Designing a nanobody against ribosomal protein eL31

The target is large ribosomal subunit protein eL31 from the TACK group: MQTEKVAFTLERDYVITLRKAYWLGRSKRAKRAINIIKKFVERHLKTQDIVLDSKVNEFVWARSIEKPPRRIKIHVGLTKEKKAYVYLSQDTR

The starting nanobody, numbered sequentially along its chain, is: QLQLQESGPGLVKPSETLSLTCTVSGGSISIYGALWSWIRQPPGKGLEWIGHIDVSGTANYNPSLENRVTISVDTSKNQFSLKLSSVTAADTAVYYCARGLRFSGGGRSVDYRGQGTLVTVSS

Folding the sequences together gives this model.
Amino acid sequence: MQTEKVAFTLERDYVITLRKAYWLGRSKRAKRAINIIKKFVERHLKTQDIVLDSKVNEFVWARSIEKPPRRIKIHVGLTKEKKAYVYLSQDTR
Amino acid sequence: QLQLQESGPGLVKPSETLSLTCTVSGGSISIYGALWSWIRQPPGKGLEWIGHIDVSGTANYNPSLENRVTISVDTSKNQFSLKLSSVTAADTAVYYCARGLRFSGGGRSVDYRGQGTLVTVSS
């Protein structure tokens, strides 16, 4: 199996509060939550070129409508081209 | 910085099972989108992909090895492992563990690899 090598210049883990998404109706909560995540990463990594892994969207949209997560844990890798790749992470501790 | 460290016996007898563990430090193994991989390089030959596993426990193996290989992940220990059964001298190689990440657009990369550990299959 051949893989293309891409090096991250920086990797960070974040926990982001999503409570402001609760100020909106349920269908608007997921869109707001995604925007909160994107703006957080833009601010902290100083880039607007954000790629969310599909598992991030699945986490935000697939949780219970009545009790969506108030926070999300993510892992972010930044390339030398300033492209930020955002992955869902878990802390088992 | 994320670091991967291979561990296990350097000498394995023929017909026995080669068993290696990769310990991930400086970061979490629990990244959805990561494929935790085993790769080997026999003496004088190129790199051969053995297989990989994601944190949900889904594994894929090189078809040439799949009847003898098992890869598992233990997220609580931040480790993943390789078992290769019924080894022969042909399985002598430097074994590496590695992380691959899924990128939108279809590409994958191996961006961290351990230093490698030599496993010799000998009587």
């Amino acid at each position: 199996m051949q893989t293309e090598k891409v090096a991250f210049t920086l990797e960070r883990d974040y926990v982001i509060t999503l409570r402001k998404a609760y100020w909106l109706g349920r269908s608007k909560r997921a869109k707001r939550a995604i925007n909160i995540i994107k703006k957080f990463v833009e601010r902290h990594l100083k880039t607007q070129d954000i790629v969310l892994d599909s598992k991030v969207n699945e986490f935000v949209w697939a949780r219970s409508i009545e009790k969506p997560p108030r926070r999300i844990k993510i892992h972010v890798g930044l390339t030398k081209e300033k492209k930020a790749y955002v992955y869902l992470s878990q802390d088992t501790r | 910085q994320l670091q991967l460290q291979e561990s296990g016996p350097g000498l394995v007898k023929p017909s026995e099972t080669l068993s290696l563990t990769c310990t991930v430090s400086g970061g979490s193994i629990s990244i959805y989108g990561a494929l935790w991989s085993w790769i080997r390089q026999p003496p004088g030959k190129g790199l051969e992909w053995i297989g990989h596993i994601d944190v949900s426990g889904t594994a894929n193996y090189n078809p040439s090895l799949e009847n003898r290989v098992t890869i598992s992940v233990d997220t609580s220990k931040n480790q993943f492992s390789l078992k290769l059964s019924s080894v022969t001298a042909a399985d002598t190689a430097v074994y590496y563990c590695a992380r691959g990440l899924r990128f939108s657009g279809g590409g994958r990369s191996v961006d961290y690899r351990g230093q490698g550990t030599l496993v010799t299959v000998s009587s």

All structures and binding changes here are computational predictions, not experimental observations.

1. The first variant carries Y32->G in CDR1, and its predicted affinity is compromised relative to the start. Binder Y32 lies against target K55 and L88 and shares a backbone hydrogen bond with L88. With glycine, no reliable binding pose emerges, plausibly because the ring is gone and the loop is more flexible. The start remains the parent sequence, the best design so far.

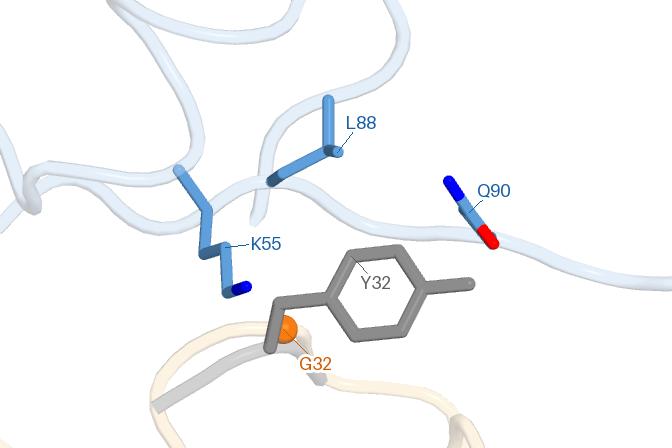
Y32->G beside target K55, L88 and Q90, with the old side chain gray, the new one orange and target residues blue. Each close-up shows one of several predicted models, with close polar atoms joined by dashes; the description keeps to bonds found in a majority of the models.

2. Combining I31->L and Y32->I in CDR1 with R99->N in CDR3 places predicted binding far below the parent sequence. Besides Y32, these swaps alter I31, which rests on target H75 and Y87, and R99, which forms a salt bridge with target E11. The new pose is uncertain, and no single swap can be blamed.

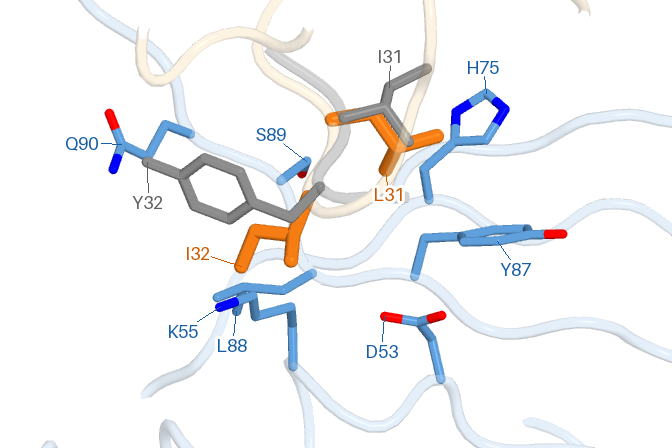
Y32->I and I31->L, laid onto the earlier pose, near target K55, H75, Y87 and L88.

3. The binder carrying G100->S and L101->F in CDR3 shows a predicted gain in affinity over the parent sequence. Position 100 has no stable contact before or after. L101 touches target F8 and Y87, while F101 reaches H75 as well. A larger ring may suit this aromatic patch, although the swaps are not separated here. Both carry forward.

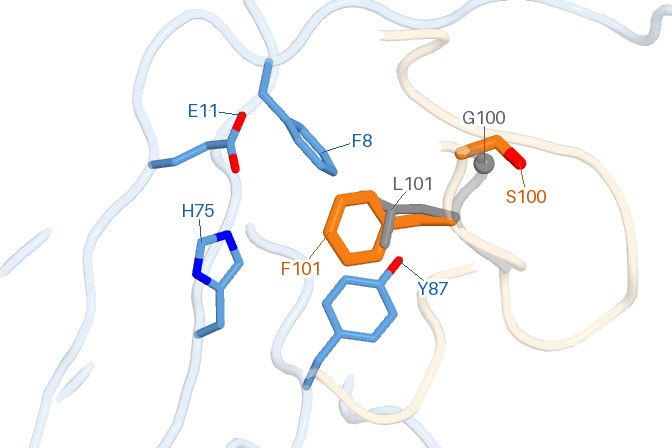
L101->F and G100->S with target F8, E11, H75 and Y87.

4. Y32->L, R108->K and S109->T together are flagged for a large predicted affinity loss. In the parent sequence, Y32 now also touches and hydrogen-bonds to target Q90, while CDR3 residues R108 and S109 only graze the target's N-terminal stretch. The variant cannot be placed reliably, so the cause stays open.

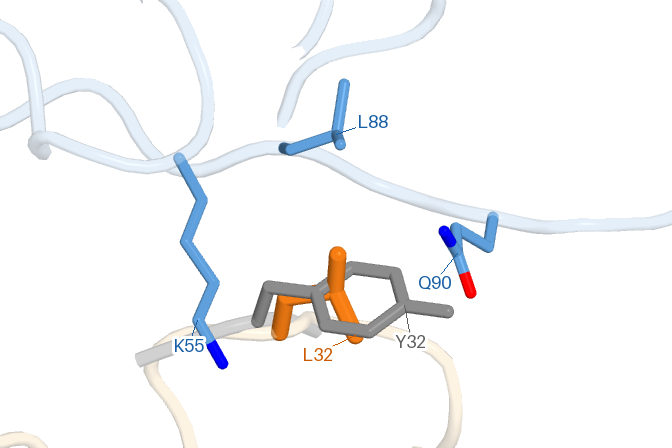
Y32->L with target K55, L88 and Q90.

5. With R108->L alone, predicted affinity is severely compromised. Binder R108 merely brushes target T3, E4 and V6, yet the leucine variant has no dependable pose. These slight contacts do not explain so large a loss.

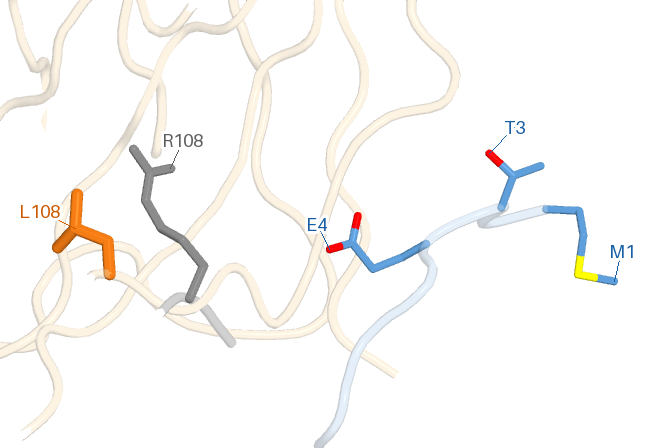
R108->L beside target M1, T3 and E4.

6. Pairing G33->D in CDR1 with R99->I puts modelled binding far below the parent sequence. G33 lightly touches target Y87, and R99 pairs with target E11. Isoleucine cannot make that salt bridge, and aspartate may crowd the loop, but with the new pose unresolved, neither explanation is established.

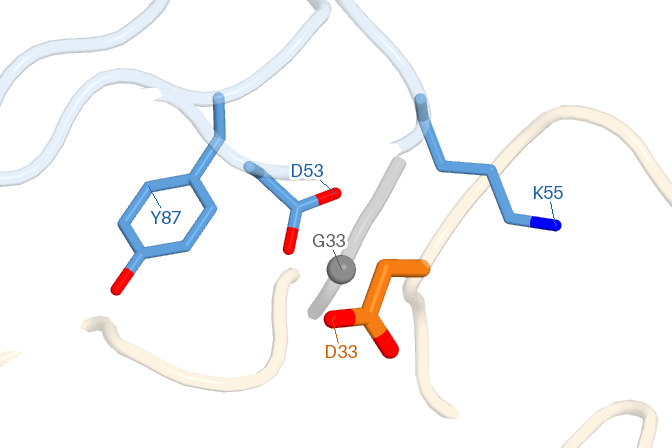
G33->D near target D53, K55 and Y87.

7. Compared with the parent sequence, the binder carrying F101->Y shows a loss of predicted affinity. F101 sits among target F8, H75 and Y87, whereas the tyrosine variant has no trustworthy placement. The only addition is a hydroxyl, which suggests that this site has little room for it or offers it no good polar partner.

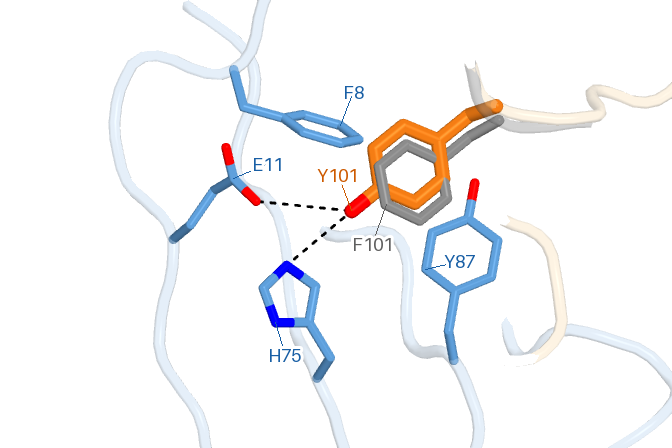
F101->Y with target F8, E11, H75 and Y87.

8. For S56->D in CDR2 with S109->T, the prediction flags an affinity gain. Position 56 makes no lasting contact in either form. Where S109 only skims the target, T109 settles against target V6 and F8, perhaps helped by its extra methyl group. Binder Y32 loses its hydrogen bond to target Q90. Both swaps enter the parent sequence, their separate contributions unknown.

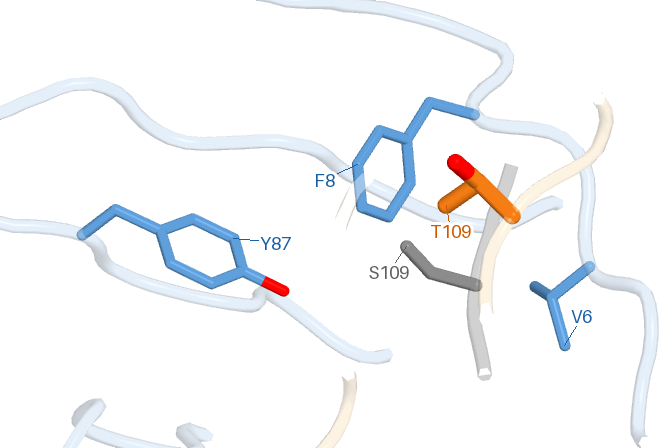
S109->T with target V6, F8 and Y87.

9. With F101->M, computed affinity is compromised. Methionine keeps the contacts with target F8 and Y87 but loses H75. Taken with the tyrosine result, this suggests that the site prefers a flat, nonpolar ring able to span all three residues.

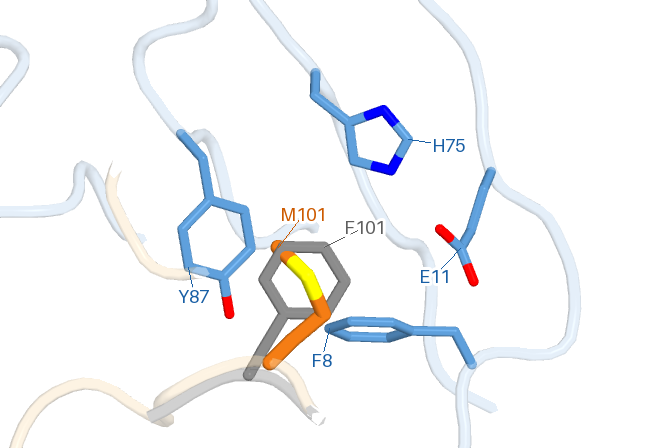
F101->M with target F8, E11, H75 and Y87.

10. Modelling Y32->T with G33->Y places the variant far below the parent sequence. T32 hydrogen-bonds to the backbone of target L88 but lacks the old ring's packing against K55, L88 and Q90. Y33 meets target H75, Y87 and S89 and hydrogen-bonds to H75. However, the pose shifts: binder I31 leaves target H75 and Y87, and binder S30 loses its backbone bond to target Q90. The new ring seems to displace more than it supplies.

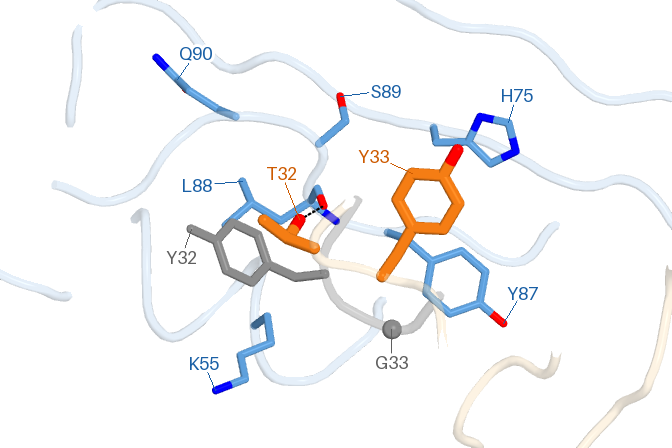
Y32->T and G33->Y with target K55, H75, Y87, L88, S89 and Q90.

11. The binder carrying S30->T, R99->H and T109->H shows a large predicted loss of affinity against the parent sequence. The original residues provide, respectively, a backbone bond to target Q90, the salt bridge to E11, and packing against V6 and F8. Histidine, mostly uncharged at neutral pH, probably replaces arginine poorly, but the uncertain pose leaves all three swaps suspect.

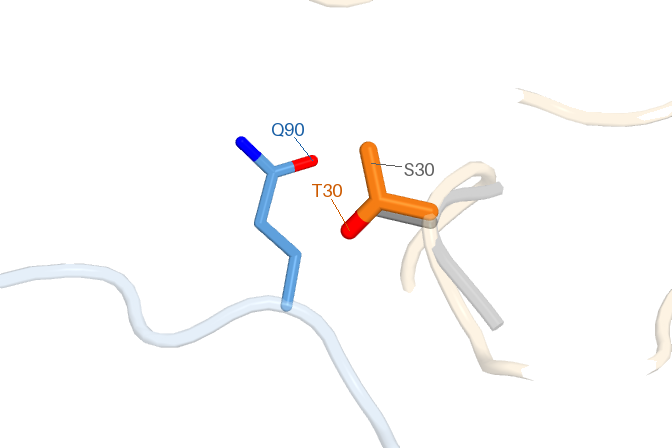
S30->T, laid onto the earlier pose, beside target Q90.

12. S30->Y, F101->P and G107->S are together flagged for a steep drop in expected affinity. In the parent sequence, S30 bonds to target Q90, F101 covers the aromatic patch, and G107 in CDR3 grazes target Q2 and E4. No clear pose results. Losing the F101 ring is a plausible cause, given the single swaps there, though the other changes may contribute.

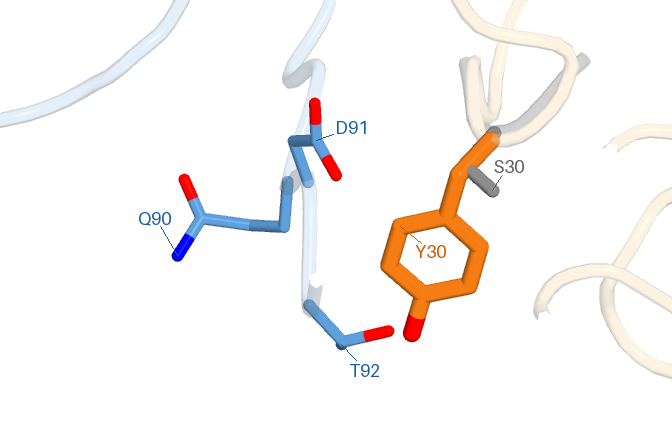
S30->Y near target Q90, D91 and T92.

13. With S104->P in CDR3, predicted affinity is improved. Serine has no consistent contact, whereas proline nestles against target V51 and Y85, and binder V110 gains contact with target A7. Proline's nonpolar ring probably suits this surface and may also steady the loop. The swap joins the parent sequence.

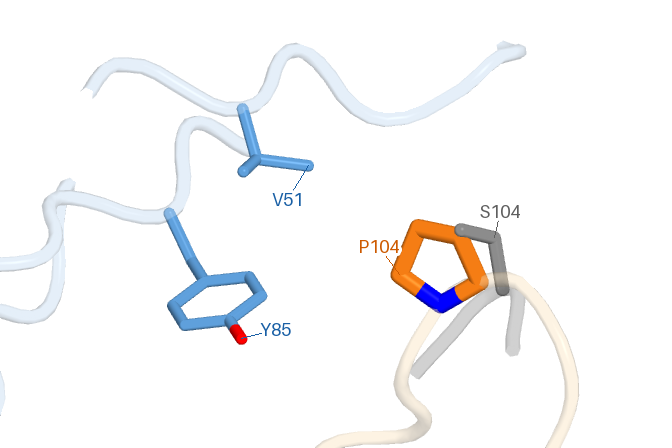
S104->P with target V51 and Y85.

14. Modelling V110->E in CDR3 places it about level with the parent sequence. Glutamate loses contact with target A7 but keeps the packing against K5 and the backbone hydrogen bond with V6. That bond needs no particular side chain, which may explain the tolerance. V110 stays.

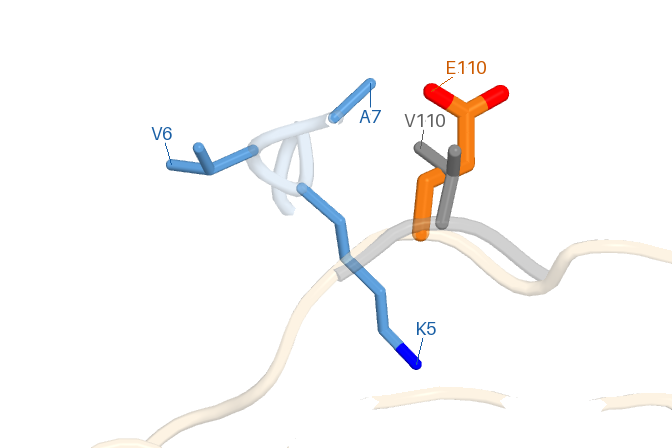
V110->E with target K5, V6 and A7.

15. Relative to the parent sequence, the binder carrying I31->M and F103->M shows a large loss of computed affinity. Position 31 keeps target H75 but loses Y87. Position 103, in CDR3, keeps target V6 and Y85 but loses F8. Each flexible methionine thus gives up an aromatic partner, and either could contribute to the loss.

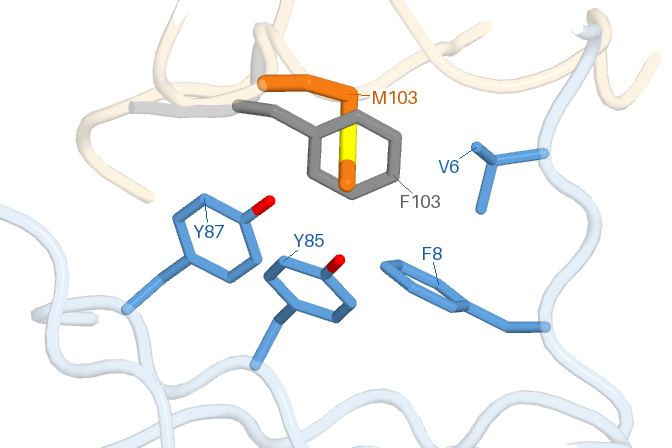
F103->M with target V6, F8, Y85 and Y87.

16. For S30->G, F103->L and G107->R, the prediction flags an affinity gain. G30 preserves the backbone bond with target Q90. L103 holds target V6 and Y85 but loses F8, and R107 brushes V6 and Y85 where glycine has no stable contact. Binder R102 regains the salt bridge to target D53 seen at the start. No swap can take sole credit, but contact between position 103 and target F8 appears dispensable here. All three are kept.

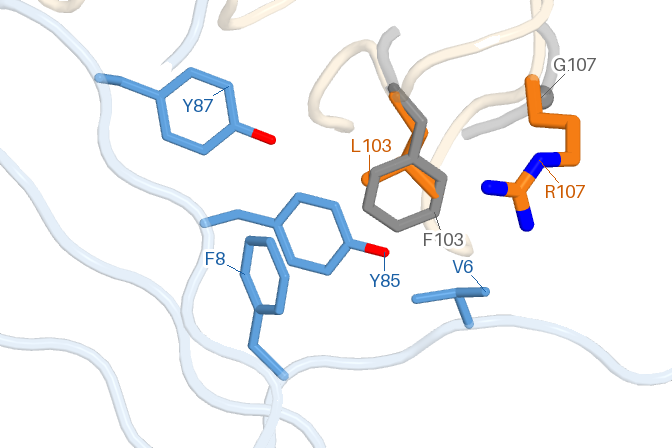
F103->L and G107->R with target V6, F8, Y85 and Y87.

The best design combines S30->G, S56->D, G100->S, L101->F, F103->L, S104->P, G107->R and S109->T. Its interface is confidently modelled, and it is predicted to bind far better than the start: QLQLQESGPGLVKPSETLSLTCTVSGGSIGIYGALWSWIRQPPGKGLEWIGHIDVDGTANYNPSLENRVTISVDTSKNQFSLKLSSVTAADTAVYYCARSFRLPGGRRTVDYRGQGTLVTVSS

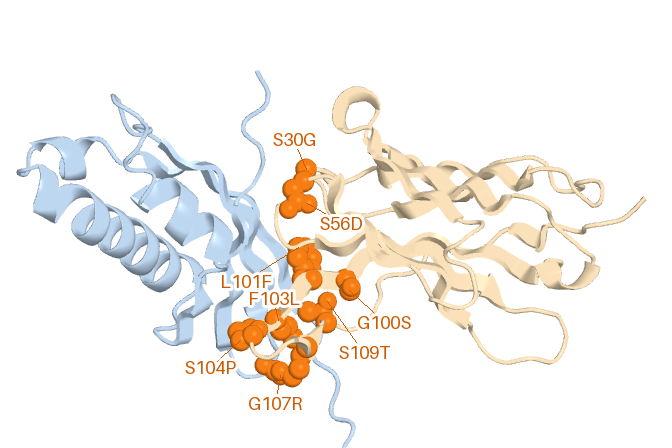
The final complex, with the target pale blue, the binder pale orange and side chains that differ from the start as orange spheres.

Against this target, the predictions favor nonpolar packing framed by backbone hydrogen bonds and salt bridges. In CDR1, they favor branched I31 against target H75 and Y87, and aromatic Y32 against K55, L88 and Q90. In CDR3, they favor phenylalanine at 101 across target F8, H75 and Y87, and proline at 104 against V51 and Y85. Leucine or phenylalanine at 103 and threonine at 109 cover target V6, though their support comes only from combined swaps.

Binder R99 and R102 supply positive charges for target E11 and D53. Binder positions 30 and 110 bond through the backbone and accept some side-chain changes. The predictions argue against stripping the ring from Y32, putting tyrosine or methionine at 101, or placing leucine at 108. Less directly, they also discourage replacing I31 or R99 and enlarging G33.